The target is a transcriptional repressor from unclassified Candidatus Aminicenantes, possibly just one domain of it.

Target sequence: MKRSAKDIQEMTDRFREAIRKAGIKLTPQRLEIFREAARTDDHPQIETIYRNVRRKMPTVSLDTVYRTLDLFQEMGLVSAVRPLAGRARFDADTKPHHHFVCTRCGAIRDFIDDGFDRLAASPSARKLGRVDSAHVELRGFCEDCLAQSSRS

Starting binder: QYNYSPFSVIIPKKEFLKLKKLIEEYKKTGKVSEELKKIVYKYAYKLAGVGPDAGFELRAYPDDDNPNKNEVLLRNEKTKTILYYKFRLKQ

The predicted pose of the binder on its target:
């Protein structure tokens, strides 16, 4: 699902400021890679981002796209979603949210739940170190896959 | 369609500086030296069980934005696998 032009512009403005504060060069390739990651909330694979960037910038390499998204992830500008058996997907929306992962078809859906948002301060986890973030990943069969299965 | 595995690897200063020099030579010549392979595959073997005969092409990048990081990609077209090593100095 495509994000609105207003949402993309707000995300891009925060991206520009973060790059400036970190002393990182803002290049046309870096800007375009971020914009393609931000354009949709469908958690695009790197290869999808690469194909879309390449249409506008034909000389970009796949290695450049991987390295750039990794840099953005280290800076907290994107997050990676990793299905157990699948390819990494990326999300330029770094606000806390949760994922449902269909283990049959691999679909990933975002959801928001205030109760899950409050999980970060577990006393047991605080004994392990400082908790900087938390998210819930639910795994199961999506509605489409359940509709294809007979119940027993 | 690539399986992508990033690794952040902290290495001793002496080895880091040697790696940085070898990557700079690679950038100038376009050739992967045997010493560069030796260092990279030492860690690739430890971390992923990958040796030099596993069919990976090595590409190396100095990180101009962060002089305390050297980047190496091992890319295998047959298996569609990328192993991405970020070699860093100890803090």
């Amino acid at each position: 699902m495509k994000r609105s032009a207003k949402d993309i512009q707000e995300m891009t403005d925060r991206f520009r400021e973060a790059i400036r504060k970190a002393g990182i060069k803002l290049t046309p390739q870096r800007l375009e890679i971020f914009r393609e990651a931000a354009r949709t909330d469908d958690h695009p694979q790197i290869e999808t981002i690469y194909r879309n960037v390449r249409r506008k910038m034909p000389t970009v390499s796949l290695d450049t796209v991987y390295r750039t998204l990794d840099l953005f992830q280290e800076m907290g500008l994107v997050s990676a979603v990793r299905p157990l058996a699948g390819r990494a997907r990326f999300d330029a929306d770094t606000k806390p949210h949760h994922h449902f992962v269909c283990t049959r078809c691999g679909a990933i859906r975002d959801f928001i739940d205030d109760g899950f948002d409050r999980l970060a301060a577990s006393p047991s986890a605080r004994k392990l170190g400082r908790v900087d973030s938390a998210h819930v990943e639910l795994r199961g069969f999506c509605e489409d896959c359940l509709a294809q299965s007979s119940r027993s | 369609q690539y399986n992508y595995s990033p690794f952040s690897v902290i290495i001793p200063k002496k080895e880091f500086l040697k790696l940085k020099k070898l990557i700079e030579e690679y950038k100038k010549t376009g050739k992967v030296s045997e010493e560069l392979k030796k260092i990279v595959y030492k860690y690739a073997y430890k971390l992923a069980g990958v040796g030099p005969d596993a069919g990976f092409e090595l590409r190396a990048y100095p990180d101009d934005d962060n002089p305390n990081k050297n980047e190496v990609l091992l890319r295998n077209e047959k298996t569609k696998t990328i192993l991405y090593y970020k070699f860093r100095l100890k803090q």

Every structure and binding effect described here is a computational prediction, not a measurement.

## Positions 62, 71 and 73

Do the binder swaps P62L, E71Q and L73I leave it binding better or worse than the starting design? Far worse, by prediction. In the starting binder's strands, P62 grazes target R67, E71 forms a salt bridge with it, and L73 rests against target D63. Glutamine removes a charge and isoleucine changes the packing shape, but the variant has no reliable pose to show which matters.

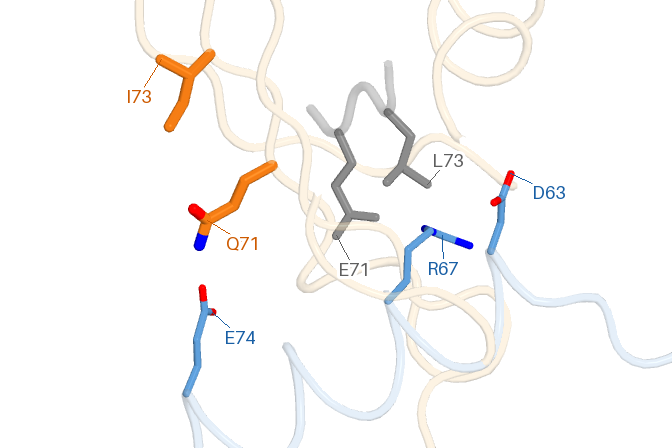
L73I and E71Q, laid onto the earlier pose, near target D63, R67 and E74, with old side chains gray, new ones orange and target residues blue. These views use one predicted model apiece and draw its polar contacts as dashes; the text counts only contacts that most of the models share.

## Positions 4 and 73

Are Y4F and L73F enhancing, neutral or detrimental for affinity? Enhancing, in the model. The pose shifts, and strand residue 4 keeps its packing on target Y66 but loses hydrogen bonds to target D70 and R82. Where L73 touched only target D63, F73 also reaches Y66 and R67. The broader ring plausibly covers this helix better, though neither swap is tested alone. This variant becomes the current lead.

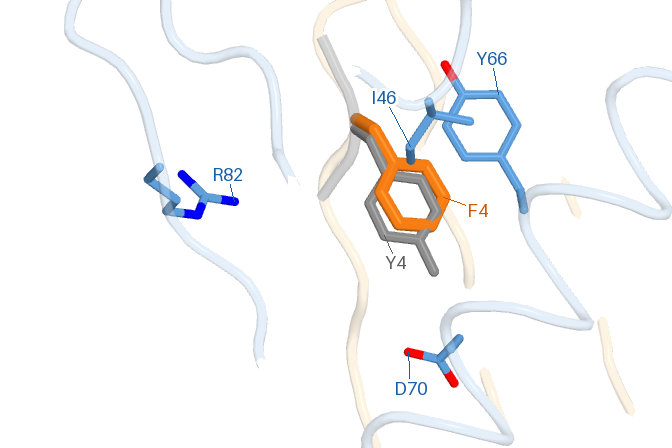
Y4F with target I46, Y66, D70 and R82.

## Positions 61 and 73

What's the binding verdict on Y61L with F73L? Unfavorable: much weaker predicted binding, with no dependable pose. The lead's strand residue Y61 hydrogen-bonds to target D63 and packs against D63 and R67, beside F73. Leucine cannot make that hydrogen bond, and removing both rings probably leaves the helix poorly covered.

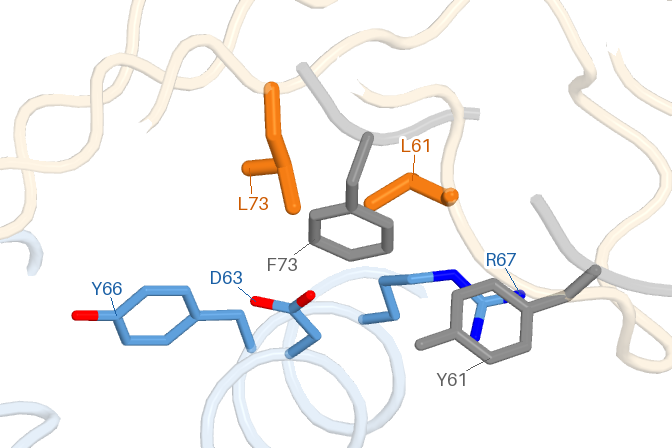
F73L and Y61L with target D63, Y66 and R67.

## Positions 65 and 73

Can D65K with F73V be regarded as beneficial for engaging the target? No, the pair is computed to be strongly detrimental. The lead's loop residue D65 lies against target I24 and pairs with target R30. Lysine would bring like charges together, while valine has far less reach than F73. Either could explain why no convincing pose emerges.

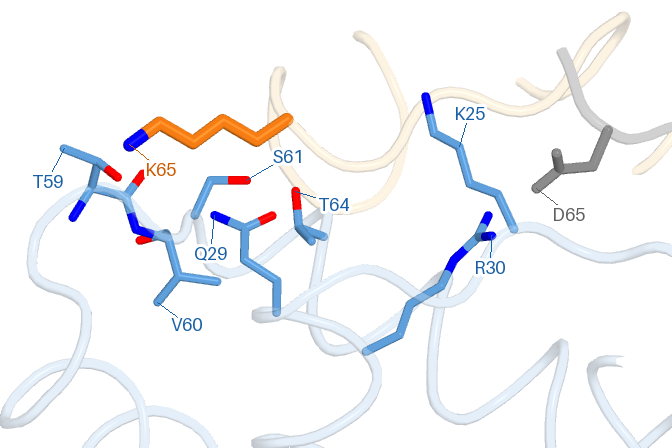
D65K, laid onto the earlier pose, near target K25, Q29, R30 and S61.

## Positions 71 and 84

Do E71Y and Y84H leave binding better or worse than in the current lead? The prediction is far worse. The swaps remove E71's salt bridge to target R67 and shrink the strand residue Y84, which packs on target R67 and D70. Rearranging the rings around that arginine may disturb the fit, but the pose is too uncertain to tell.

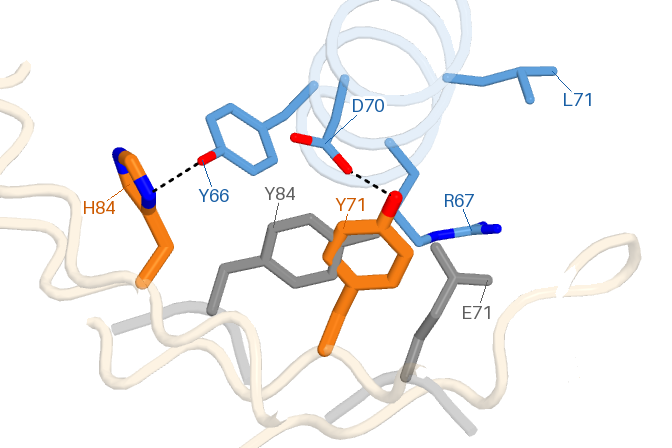
E71Y and Y84H with target Y66, R67, D70 and L71.

## Positions 4 and 63

How should the effect of F4M with D63L on affinity be classed? As strongly detrimental, by computation, and without a trustworthy pose. Flexible methionine replaces the ring lying against target Y66. The binder's own D63 sits in a loop and has no lasting target contact, so the contacts cannot explain any cost of leucine there.

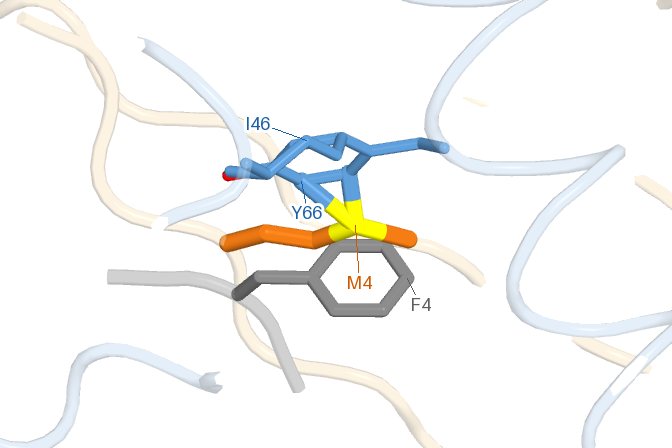
F4M with target I46 and Y66.

## Positions 61, 71 and 88

What's the verdict on Y61R, E71P and R88S together? Unfavorable: binding is expected to be much weaker. The binder adopts a different pose. In place of Y61's bond to target D63, R61 pairs with target D70, touches L71 and hydrogen-bonds to R67's backbone, while sitting near that residue's positive charge. P71 and S88 make no stable contact, forfeiting salt bridges to target R67 and E74. Proline may also distort its strand.

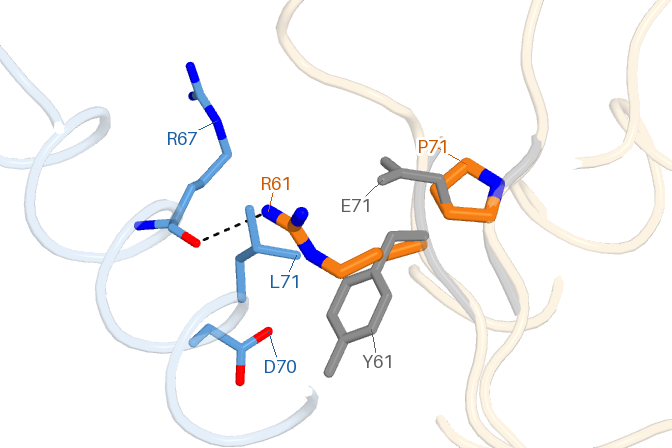
Y61R and E71P, with the old binder laid onto the new pose, near target R67, D70 and L71.

## Positions 61 and 82

Can Y61E with I82L be counted as beneficial? No, it is modelled as detrimental. E61 hydrogen-bonds to target S61 and T64, but puts a negative charge near target D63, the tyrosine's former partner. Strand residue 82 still packs on target Y66.

As the pose shifts, binder Y2 gains contact with Y66 and binder D63 pairs with target R30, but F73 loses Y66. Repulsion and lost ring packing probably outweigh the gains.

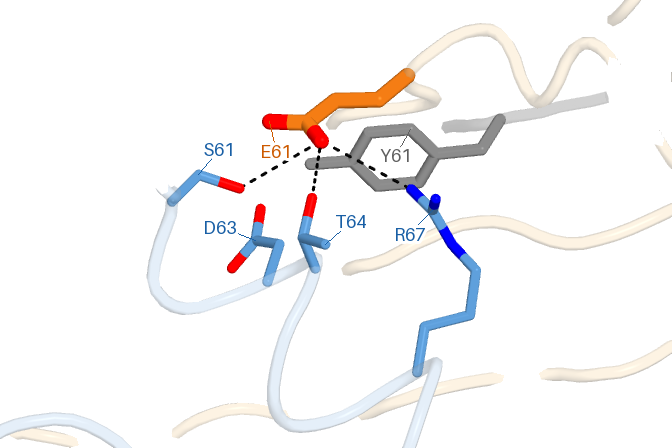
Y61E with target S61, D63, T64 and R67.

## Positions 2 and 4

Is binding better or worse with Y2L and F4M? Far worse, the model predicts, and it finds no credible pose. The lead's loop residue Y2 packs on target L62 and makes a backbone hydrogen bond to target E47, while F4 meets target Y66. Leucine could keep the backbone bond, so altered side-chain packing seems the likelier problem.

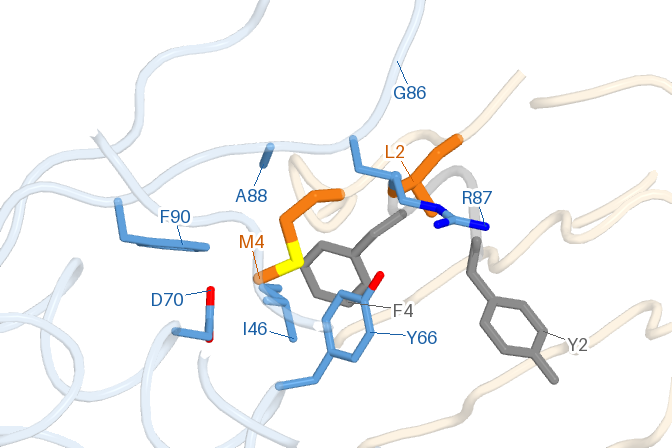
F4M and Y2L near target I46, Y66, D70 and R87.

## Positions 1 and 82

Are Q1Y and I82M enhancing, neutral or detrimental? Detrimental to predicted affinity. Y1, at the binder's tip, packs on target E47 as glutamine did, and M82 meets target Y66 as isoleucine did. Binder Y2 even gains a backbone hydrogen bond to Y66, and binder D65 reaches target K25. The contacts do not account for the decline.

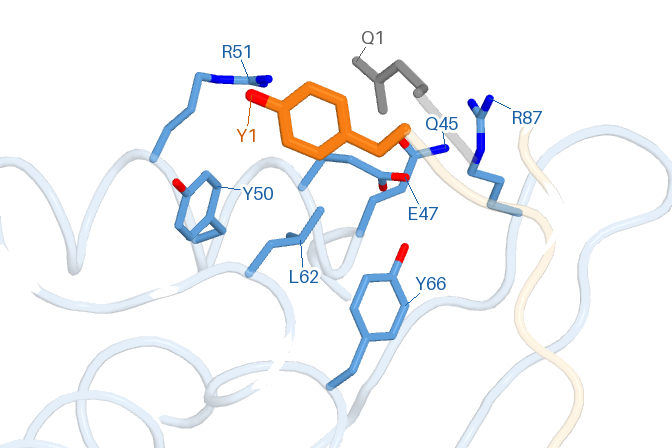
Q1Y near target Q45, E47, Y50 and R87.

## Positions 3 and 63

What's the binding verdict on N3S with D63Y? Unfavorable: computed binding is much weaker, with no settled pose. The lead's strand residue N3 only brushes target G86, and binder D63 has no regular partner. An effect on the binder's loop shape is possible, but the contacts offer no explanation.

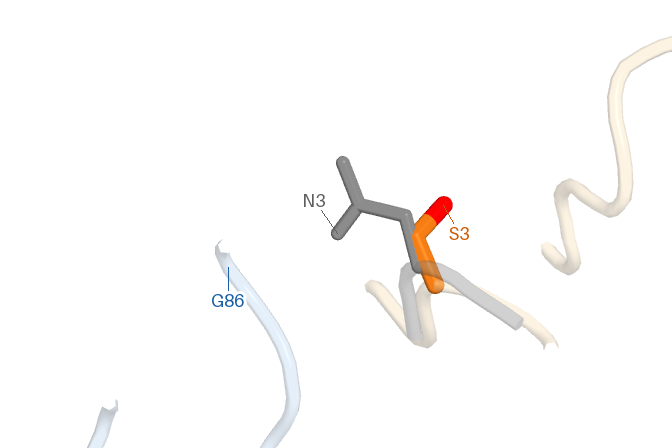
N3S, laid onto the earlier pose, near target G86.

## Positions 61, 65 and 82

Do Y61D, D65Q and I82Y benefit target engagement? No, they are predicted to be highly detrimental. Aspartate would replace Y61's hydrogen bond and packing with a like charge near target D63. Glutamine cannot keep D65's salt bridge to target R30, and tyrosine may crowd I82's spot against target Y66. Without a reliable pose, these remain inferences.

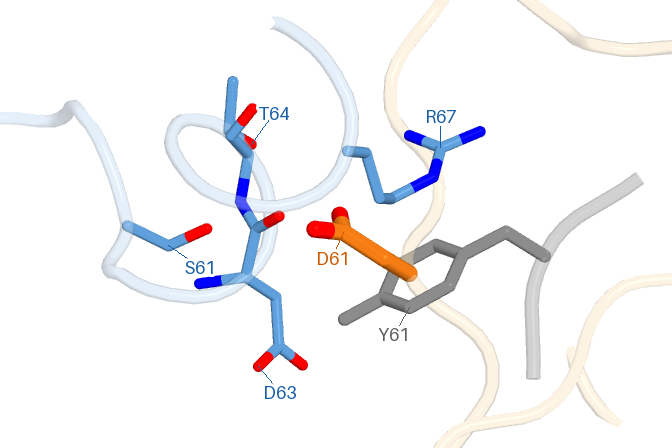
Y61D, laid onto the earlier pose, near target S61, D63, T64 and R67.

## Positions 1, 74 and 75

Do Q1M, L74F and R75P leave binding better or worse? Far worse in the prediction, which yields no firm pose. In the lead, Q1 touches target E47, L74 has no sustained target contact, and R75 forms a salt bridge with target D63. Proline removes that charge and, like the bulkier F74, could disturb their shared strand.

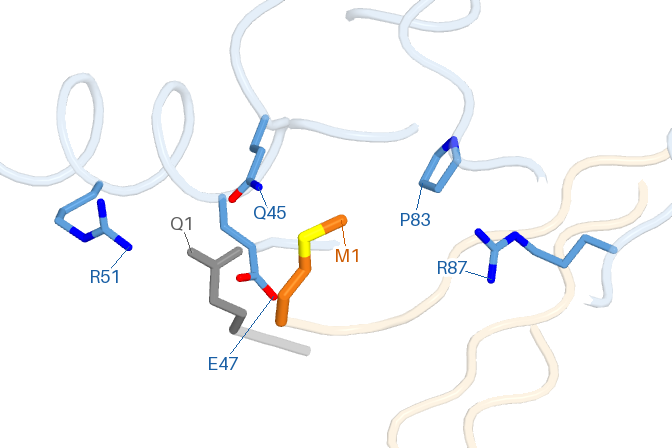
Q1M near target Q45, E47, R51 and R87.

## Positions 1 and 4

How do Q1D and F4N affect affinity? The modelled effect is detrimental. Both shorter side chains lose their partners, target E47 and Y66 respectively, and binder Y2 leaves target L62. In the shifted pose, binder P62 gains a backbone hydrogen bond to target R67 and binder K69 pairs with target D70, but binder E71 also nears D70's like charge. The N-terminal segment appears to lose much of its grip.

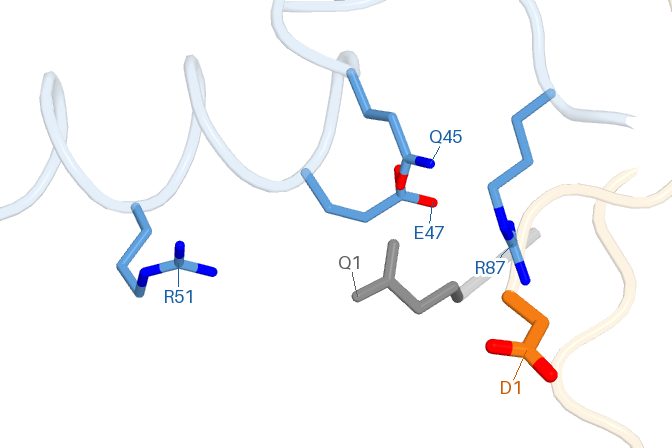
Q1D near target Q45, E47, R51 and R87.

## Positions 4, 6 and 71

What's the binding verdict on F4D, P6N and E71H? Favorable: much stronger predicted binding. D4 keeps the packing on target Y66 and adds a hydrogen bond to it. Strand residue N6 packs on target R82, where proline only skimmed R82 and D70. H71 trades the salt bridge with target R67 for packing against it.

The pose shifts, letting binder D64 form salt bridges with target R30 and R67 and binder Y2 make a backbone hydrogen bond to target R87. Binder K86 loses its bridge to target E74. D64 may be taking over E71's charge pairing, but no single swap can be credited. This variant becomes the current lead.

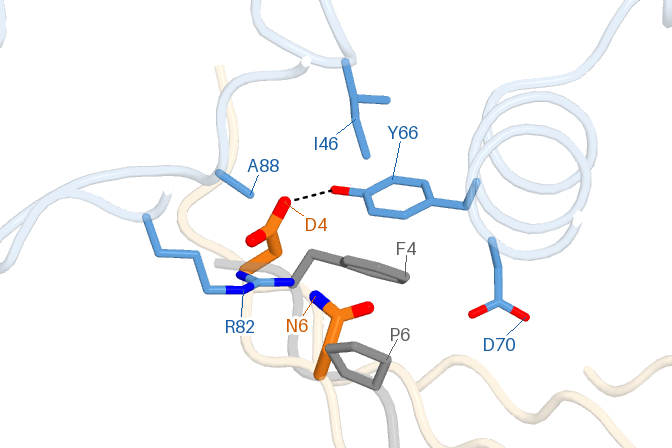
F4D and P6N with target I46, Y66, D70, R82 and A88.

## The best design

That lead is the best overall, with a confidently modelled interface and far better predicted binding than the start. Relative to the starting binder, it carries Y4D, P6N, E71H and L73F.

Final binder: QYNDSNFSVIIPKKEFLKLKKLIEEYKKTGKVSEELKKIVYKYAYKLAGVGPDAGFELRAYPDDDNPNKNHVFLRNEKTKTILYYKFRLKQ

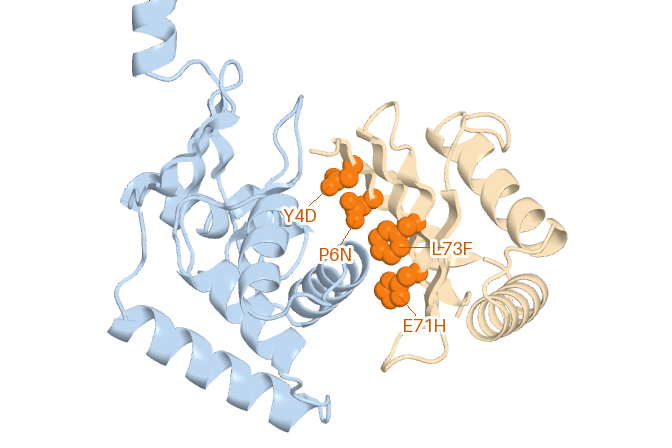
The whole final complex, with the target pale blue, the binder pale orange and side chains that differ from the start as orange spheres.

## What does this target want from a binder?

The predictions favor a sheet that covers the target helix bearing D63, Y66, R67 and D70 with rings: binder Y61, F73, Y84 and H71, helped by hydrophobic I82. Around them, they favor complementary charges. Basic binder residues R59 and R75 meet target D63, and K69, K86 and R88 meet the D70–E74 patch. Acidic binder residues D64 and D65 meet target R30, with D64 also reaching R67.

At the binder's N-terminus, the favored arrangement has Y2 on target L62, N6 on target R82, and position 4 holding target Y66. Aspartate does that job in the best design, whereas variants with methionine or asparagine at position 4 fare worse.

The predictions argue against replacing Y61, shrinking F73, removing the negative charge at binder 63 or 65, and putting proline at 71 or 75. Because every variant combines swaps, these preferences are firmer for the combinations than for any one residue.